The target is a DinB superfamily protein from Flavobacteriaceae: MKNYKFKFSFIILLLVSSISTQAQNYIKAPKGFTPQVGNLVSMLEDLKERITQSVEDMDTNAVDYLLDDKANSVGAMIMHLVATEKYYQELTFENRTFTEEEAAVWMMPLRLGEDAQNQIQGKPIKYYLKEWDSMRKQTLKLLKEKDDTWLNSKLGKADMNNHWAWYHVMEHQANHMGQIRLILKRAPQE

Our starting point is an 85-residue minibinder: MSAEALKSYLYQRLAFIRSALDYIKKHSSFSGSALKEIDSMLKMADKIEKKVDDSNNDEEKLEKIAKDDLRELFDLFLFFIAKYV

Here is the predicted structure of the unmutated complex.
């Protein structure tokens, strides 16, 4: 019981101090969000909390562990979630895909593959969680500016609405949580 | 940007997208609609490469290919990755 508190980062003080980590499984729109947007936000935050709890105590060797020569590490998987969230921010709020400058930063974690295996390594778990916290803060700020009418509106030329896009961000994270937990069962504990 | 630099940029981008799609196609168990999307993007890459080959080093033509044709393929590629990966 003595060590888990000193593992949290002082960088996330405001969010950690405001988190009600109750054992209730409730989807509830936070203050300042419309009902459908708020329910999506509640689902996104619940899932991120559960993934965070699964990985927050990993050491760097476990974070970099590869199941085989074609696998993604937990670190790469988290950056992939961050990059995917960035992609849907631009798609839904700006009605476009990545610029060249954005692709230079986000394409590699978005695509994964050999470049991600080789380049996303050597960082502590807190680095990746901080990147995700930062991205999620931007997501929440942007979603707070929108309402349920926007959520149900069609994206420009995409064959989807904003609701499907953010539902996909949520279910995509759930899919990769299963993959991350599989890696955790295989990764060396020492 | 010179015609030579534009062609090099275009060929490198096409090679990147083609390589990524070929890898995904070989190493994934995607269903019919996802496979059709991959094959469609590969056909687009072939068509764009032919346009670049046939450009006669015309800078304005190459700039238009990059801004229009390649941009469209790149957007579809990103949609696919963000949807399925």
């Amino acid at each position: 019981m003595k060590n888990y508190k000193f593992k949290f980062s002082f960088i996330i003080l405001l969010l950690v101090s405001s988190i009600s980590t109750q054992a209730q499984n409730y989807i509830k729109a936070p203050k300042g969000f419309t009902p459908q947007v708020g329910n999506l936000v509640s689902m996104l935050e619940d899932l991120k909390e559960r993934i965070t709890q699964s990985v927050e105590d990993m050491d760097t060797n476990a974070v970099d562990y590869l199941l085989d020569d074609k696998a993604n590490s937990v670190g790469a998987m988290i950056m992939h979630l961050v990059a995917t969230e960035k992609y849907y921010q631009e798609l839904t709020f700006e009605n476009r895909t990545f610029t060249e400058e954005e692709a230079a930063v986000w394409m590699m974690p978005l695509r994964l593959g050999e470049d991600a295996q080789n380049q996303i390594q050597g960082k502590p778990i807190k680095y990746y969680l901080k990147e995700w916290d930062s991205m999620r803060k931007q997501t929440l700020k942007l979603l707070k500016e929108k309402d349920d009418t926007w959520l149900n509106s069609k994206l420009g030329k995409a064959d989807m609405n904003n609701h499907w896009a953010w539902y996909h961000v949520m279910e995509h994270q759930a899919n990769h949580m299963g993959q991350i937990r599989l890696i955790l069962k295989r990764a060396p504990q020492e | 940007m010179s015609a030579e630099a534009l062609k090099s940029y275009l060929y490198q981008r096409l090679a990147f997208i083609r390589s990524a799609l070929d890898y995904i196609k070989k190493h994934s168990s995607f269903s019919g609609s996802a496979l059709k999307e991959i094959d469609s993007m590969l056909k687009m890459a072939d068509k764009i490469e032919k346009k670049v080959d046939d450009s006669n080093n015309d800078e304005e033509k190459l700039e238009k290919i990059a801004k229009d044709d390649l941009r469209e393929l790149f957007d579809l590629f990103l949609f696919f990755i963000a949807k399925y990966v």

The binder meets the target with its first and third helices. On the target, Tyr87, Phe98, Met107 and Leu110 offer nonpolar surface, Thr97, Glu100 and Arg111 offer polar partners, and histidines receive the binder's C-terminal end. Every structure here is computed, as is every verdict on binding; nothing is measured.

Each candidate is made from the best design so far, the template, and compared with it. Edited residues are the binder's, and the partners they touch are the target's.

## Candidate 1

We begin with Arg13Met + Arg71Lys. Arg13 forms a salt bridge with Glu100, while Arg71 hydrogen-bonds to Thr97 and the Phe98 backbone. The variant shows far poorer predicted binding, with no reliable placement on the target. Methionine lacks the charge, and lysine lacks arginine's broad hydrogen-bonding head; either could matter.

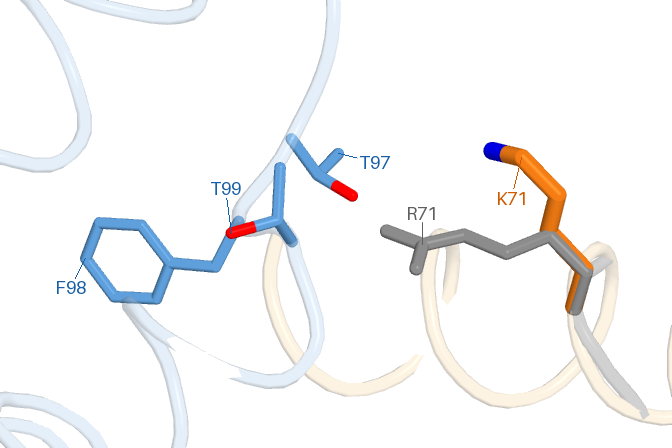
Arg71Lys, laid onto the template's pose near target Thr97, Phe98 and Thr99, with the old side chain gray, the new one orange and the target blue. Throughout, dashed lines are the polar contacts of just the one model drawn; the discussion ignores those that don't recur across predictions.

## Candidate 2

Next is Tyr9Ile + Leu78Thr. Tyr9 hydrogen-bonds to Glu100, and Leu78 rests against Tyr87, Phe98 and Met107. By the model's reckoning, this is a weaker binder than the template, and its position is uncertain. Isoleucine cannot make that bond, and small, polar threonine probably suits the oily patch poorly.

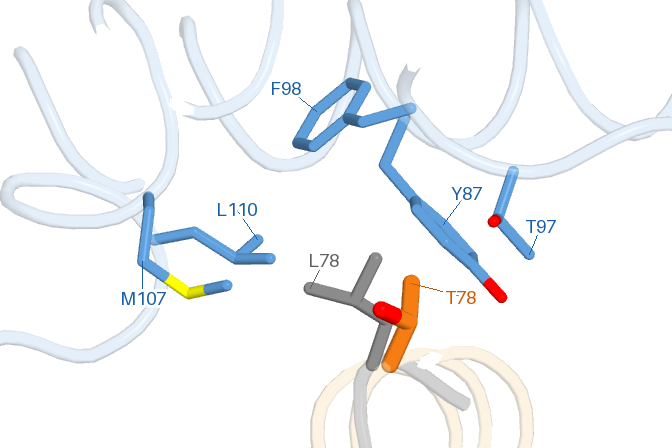
Leu78Thr, overlaid on the template's pose near target Tyr87, Phe98 and Met107.

## Candidate 3

Now take Arg71Asp + Phe79Val + Ile81Val + Lys83Arg. Arg71 bonds to Thr97 and Phe98, and Ile81 leans on Leu110 and Arg111. Phe79 grazes Tyr87, and Lys83 grazes Tyr88, Trp164 and His168. Predicted affinity falls sharply, and no convincing complex emerges. Aspartate cannot donate arginine's hydrogen bonds, though the smaller valines may also contribute.

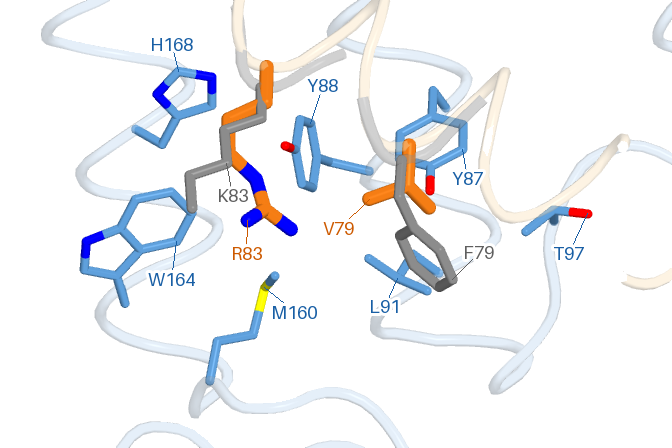
Lys83Arg and Phe79Val, overlaid on the template's pose near target Tyr87, Tyr88, Trp164 and His168.

## Candidate 4

Ala20Ser changes a residue that sits against Arg111. The variant shows better predicted binding and becomes the template. Serine only brushes Arg111, so the contacts don't explain the gain, although a hydroxyl is a plausible neighbor for arginine.

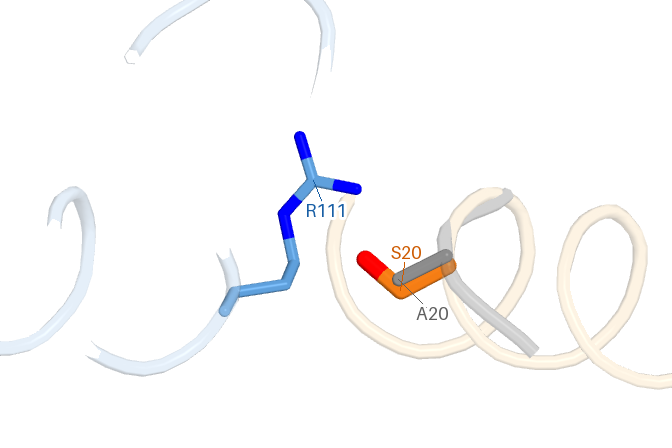
Ala20Ser beside target Arg111.

## Candidate 5

Here we have Tyr23Trp + Asn57Asp + Lys83Tyr. Tyr23 skims Lys70, and Asn57, in a loop, has no steady partner. Lys83 now lies against Trp164, with a backbone bond to His168. The model rates this a stronger binder, so we keep all three edits.

Tyr83 retains both contacts, while Trp23 and Asp57 make no lasting ones. Elsewhere, the binder's Ser20 settles against Arg111 and its His27 against Lys70. An aromatic ring may suit Trp164, but no edit is isolated.

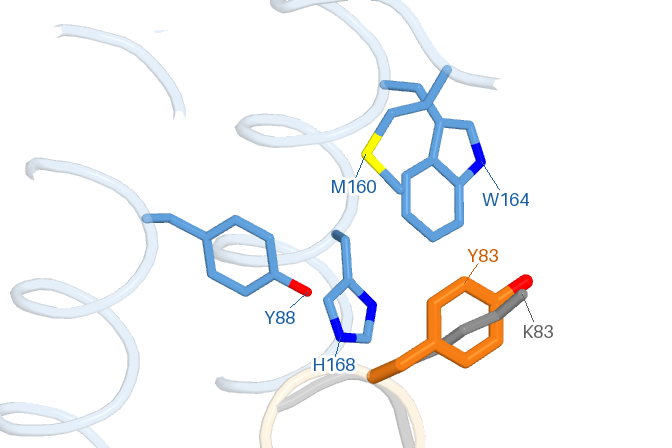
Lys83Tyr among target Tyr88, Met160, Trp164 and His168.

## Candidate 6

Consider Ser20Phe + Arg71Phe. Ser20 now touches and hydrogen-bonds to Arg111, and Arg71 still holds Thr97 and Phe98. Computed affinity drops steeply, and the model cannot place the binder with confidence. Phenylalanine's ring can supply none of those bonds and may be too bulky at position 20.

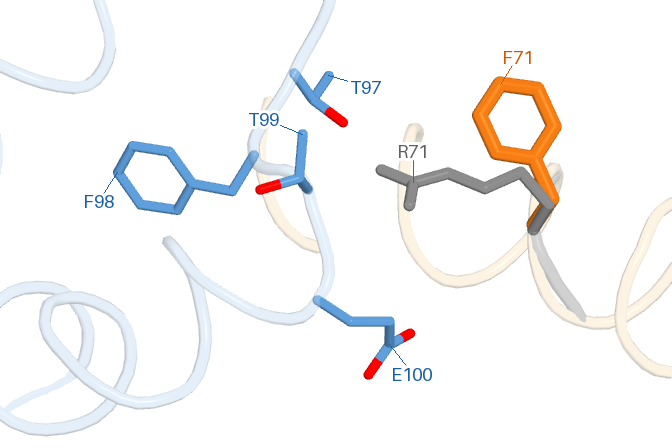
Arg71Phe, overlaid on the template's pose near target Thr97, Phe98 and Glu100.

## Candidate 7

Next comes His27Tyr + Asp69Pro + Val85Ile. His27 touches Lys70, and the binder's Asp69 has no stable partner. Val85 rests on His80 and bonds to His176 through its backbone. The variant shows much poorer predicted binding, without a dependable pose. Proline is the natural suspect, since it interrupts backbone hydrogen bonding within the third helix.

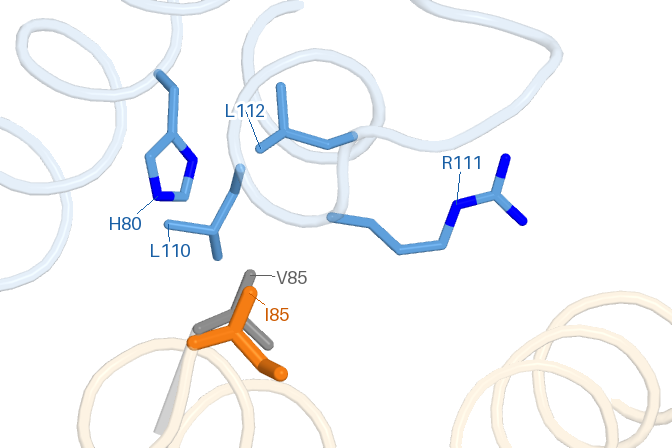
Val85Ile, overlaid on the template's pose near target His80, Leu110 and Leu112.

## Candidate 8

In Phe16Ile + His27Tyr, the outgoing Phe16 covers Met107 and Arg111, and His27 touches Lys70. By the model's reckoning, this is a stronger binder, and it takes over as template.

Both new residues keep the old partners. The binder's Trp23 joins in at Lys70, while its Ser20 loses packing against Arg111. Aromatic rings may fit well along the lysine's carbon chain, though Ile16 could equally be responsible.

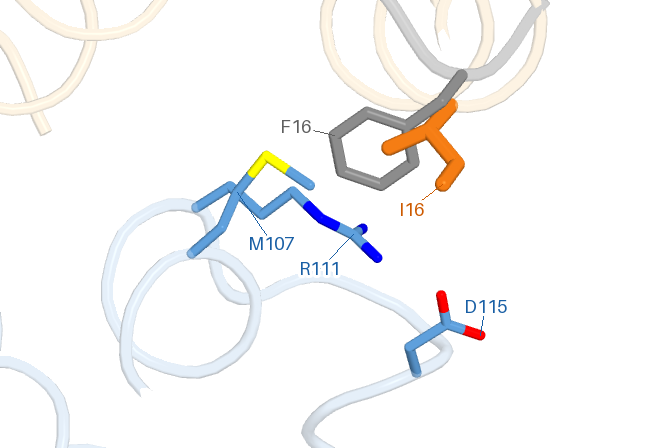
Phe16Ile near target Met107, Arg111 and Asp115.

## Candidate 9

Now we try Ser20Ala + Arg71His + Phe79Ala + Ile81Thr. Ser20 bonds to Arg111, and Arg71 to Thr97 and Phe98. Phe79 lies against Met160, and Ile81 against Leu110 and Arg111. Predicted affinity falls far below the template's, leaving the pose unresolved. Histidine probably lacks arginine's reach, and the other edits remove a hydroxyl or nonpolar bulk.

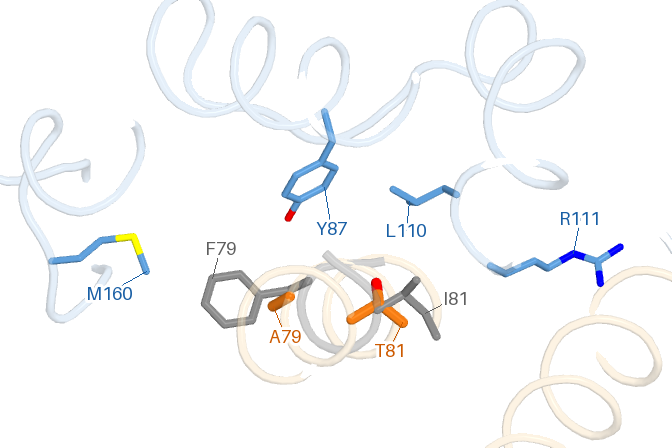
Ile81Thr and Phe79Ala, overlaid on the template's pose near target Leu110, Arg111 and Met160.

## Candidate 10

This one is Arg13Trp + Tyr27Lys + Phe77Arg + Phe79Ser. Arg13 pairs with Glu100 and touches Met107; Tyr27 meets Lys70, Phe77 meets Arg111, and Phe79 meets Met160. The variant shows far poorer predicted binding, with no trustworthy pose. Lys27 and Arg77 would put positive charges beside positive target residues, so repulsion may add to the loss of aromatic packing.

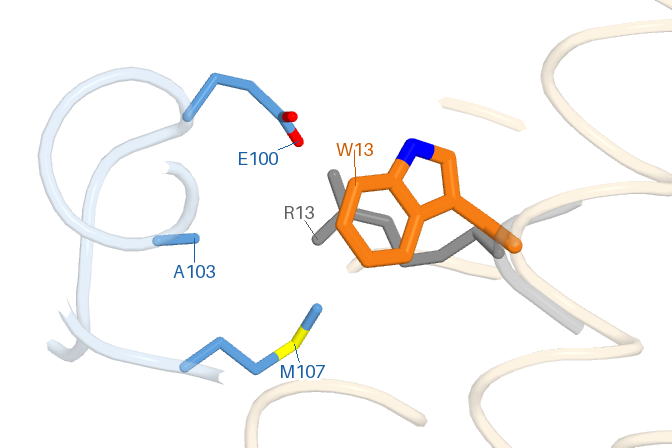
Arg13Trp, overlaid on the template's pose near target Glu100, Ala103 and Met107.

## Candidate 11

Take Ile24His + Lys64Ala + Ala66Arg + Val85Ile. Only Val85 has steady contacts, resting on His80 and bonding through its backbone to His80, His172 and His176. The model judges this a stronger binder, and the whole set carries forward.

His24 hydrogen-bonds to the Arg111 backbone, which isoleucine's side chain cannot do, and that may explain the gain. Ala64 and Arg66 find no regular partner. Ile85 keeps the old contacts except His172.

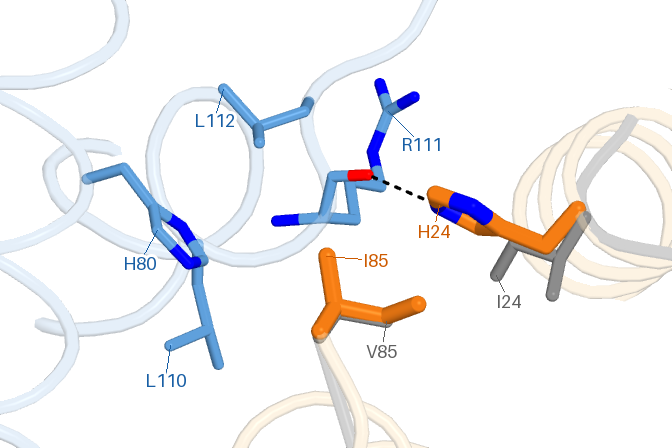
Val85Ile and Ile24His near target His80, Leu110, Arg111 and Leu112.

## Candidate 12

Next is Ser19Lys + Phe74Leu. Ser19 has no steady partner, while Phe74 lies against Ala103 and Met107. Predicted affinity rises, giving us a new template.

Lys19 runs alongside Glu114 and forms salt bridges with it and Asp115, whereas Leu74 scarcely reaches Met107. The binder's Arg66 now packs and pairs with Glu100 as Arg13 loses that salt bridge, and Ser20 returns to packing against Arg111. Matching lysine to the acidic pair seems the likeliest benefit.

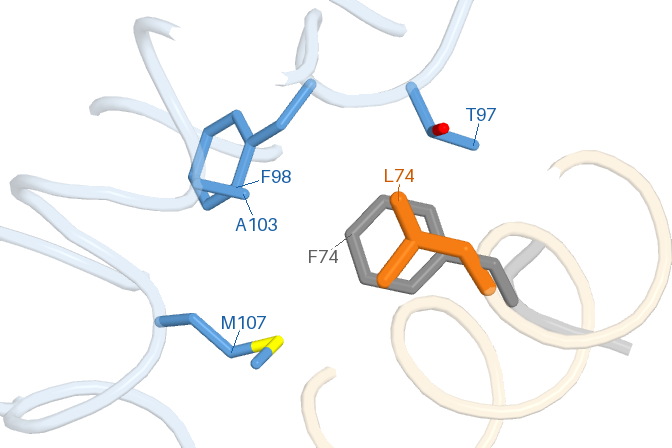
Phe74Leu near target Phe98, Ala103 and Met107.

## Candidate 13

Lys47Glu + Asn56Gly + Glu59Arg alters the second helix, a loop and the third helix, at residues with no lasting target contact. The variant shows essentially unchanged predicted binding, so the template stays. The replacements also find no partners, which probably explains the indifference.

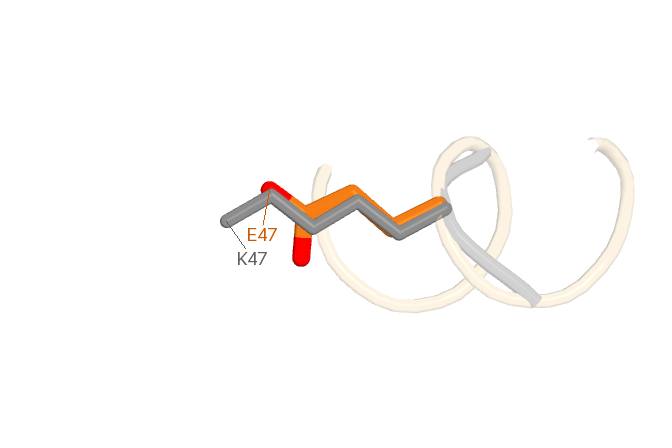
Lys47Glu, with no target residue close enough to draw.

## Candidate 14

Now comes Arg13Ile + Phe77Leu + Leu78Met. All three old residues touch Met107; Phe77 also meets Arg111, and Leu78 meets Tyr87 and Phe98. By the model's reckoning, this is a much weaker binder.

Ile13 loses touch with the target, Leu77 loses Arg111, and Met78 spreads to Thr97 and Leu110. The binder's Tyr9 lets go of Glu100, and its Arg66 stops packing there. Those losses apparently outweigh methionine's wider reach.

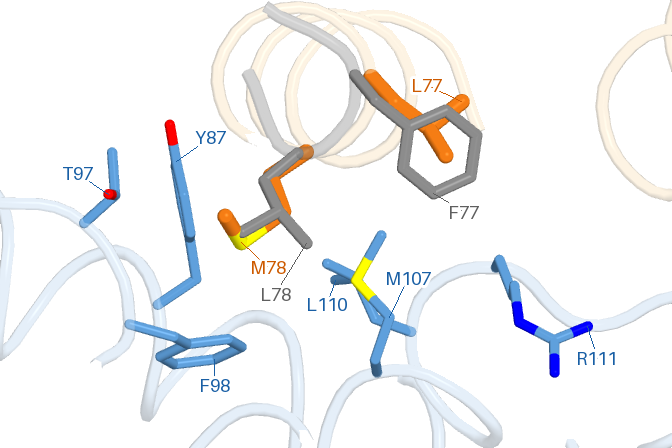
Leu78Met and Phe77Leu near target Tyr87, Phe98, Met107 and Arg111.

## Candidate 15

In Asp22Thr + Asn56Gly, neither old residue has a steady partner. Computed affinity stays about level, and we keep the template. Neither replacement engages the target, so the interface presumably notices little.

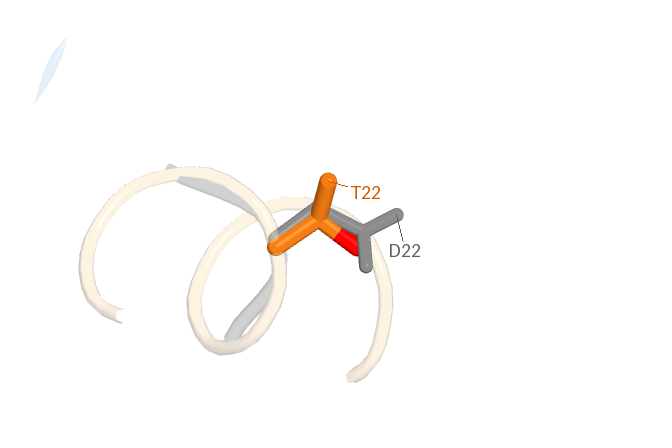
Asp22Thr, with no target residue within drawing range.

## Candidate 16

Lys47Glu + Glu59Arg revisits two residues without stable target contacts. The variant shows about the same predicted binding, and the template stands. Both reversed charges remain unpartnered, probably too remote to matter.

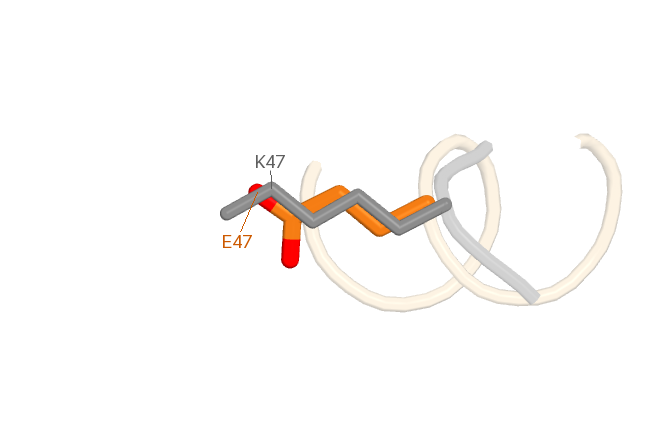
Lys47Glu, shown without target residues because none is near.

## Candidate 17

Ile85Val reverts the terminal residue, which rests on His80 and bonds through its backbone to His80 and His176. The model finds it about as good a binder as the template, so isoleucine remains. Valine preserves those contacts, suggesting that candidate 11 owes its gain to its other edits.

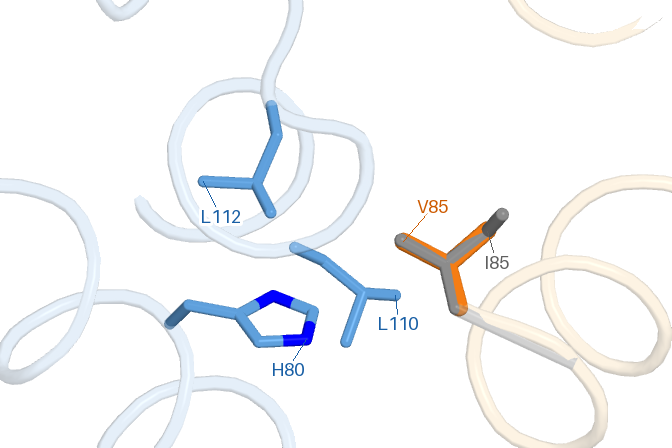
Ile85Val near target His80, Leu110 and Leu112.

## Candidate 18

Here we make Tyr9Asn + His24Tyr + Ile81Phe + Tyr83Lys. Tyr9 touches and bonds to Glu100, and His24 bonds to the Arg111 backbone. Ile81 meets Leu110 and Arg111, while Tyr83 meets Trp164 and has a backbone bond to His168. Predicted affinity falls heavily.

Asn9 loses Glu100 and Lys83 loses Trp164, while Tyr24 and Phe81 keep their partners. Among the binder's other residues, Leu78 gains Leu110 and Phe79 gains Tyr87, but Ile16 and Ser20 slip off Arg111 and Lys19 loses Asp115. The first helix seems to loosen, perhaps because asparagine is too short or Phe81 too large.

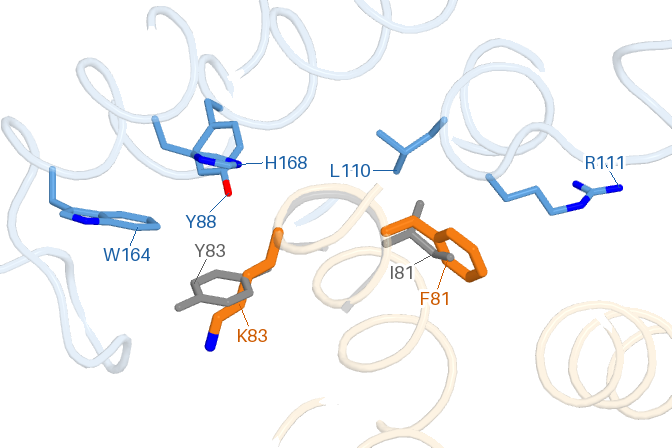
Ile81Phe and Tyr83Lys near target Leu110, Arg111, Trp164 and His168.

## What this target wants

The best design is candidate 12, which carries the edits of candidates 4, 5, 8 and 11 as well as its own. It has a confidently modelled interface and far better predicted binding than the start: MSAEALKSYLYQRLAIIRKSLDWHKKYSSFSGSALKEIDSMLKMADKIEKKVDDSNDDEEKLEAIRKDDLRELLDLFLFFIAYYI

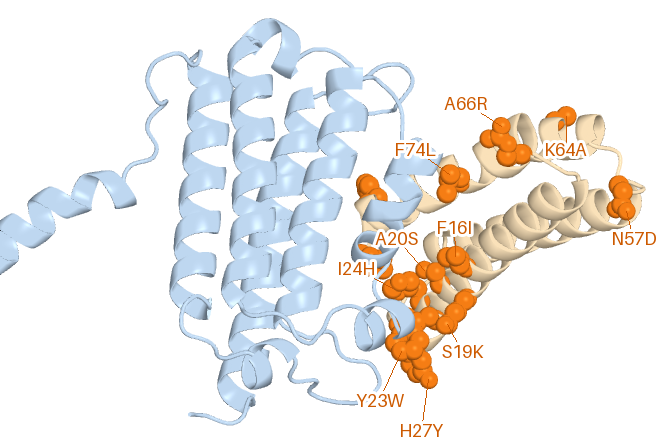
The final complex, with the target pale blue, the binder pale orange and side chains that differ from the start as orange spheres.

Along the binder's third helix, the predictions favor nonpolar side chains: Phe77, Leu78 and Ile81 over the target's Tyr87, Phe98, Met107, Leu110 and Arg111, and Phe79 against Met160. The binder's Ala82 sits against the target's Tyr87 and Tyr88, and its Tyr83 against Trp164. Position 85 accepts valine or isoleucine, with its backbone bonding to target histidines.

Around that core, they favor matched polar groups: the binder's Arg71 and Asp75 at Thr97, Tyr9 and Arg66 at Glu100, Lys19 at Glu114 and Asp115, and His24 at the Arg111 backbone. The binder's Ile16 and small Ser20 lie against Arg111, and its aromatic Trp23 and Tyr27 against Lys70.

The predictions argue against replacing the binder's Tyr9, Arg13 or Arg71, shrinking its nonpolar core, putting proline in its third helix, or facing the target's positive residues with more positive charge. These warnings all come from combined edits, so individual blame remains an inference. The edits at binder positions 22, 47, 56 and 59 make little predicted difference.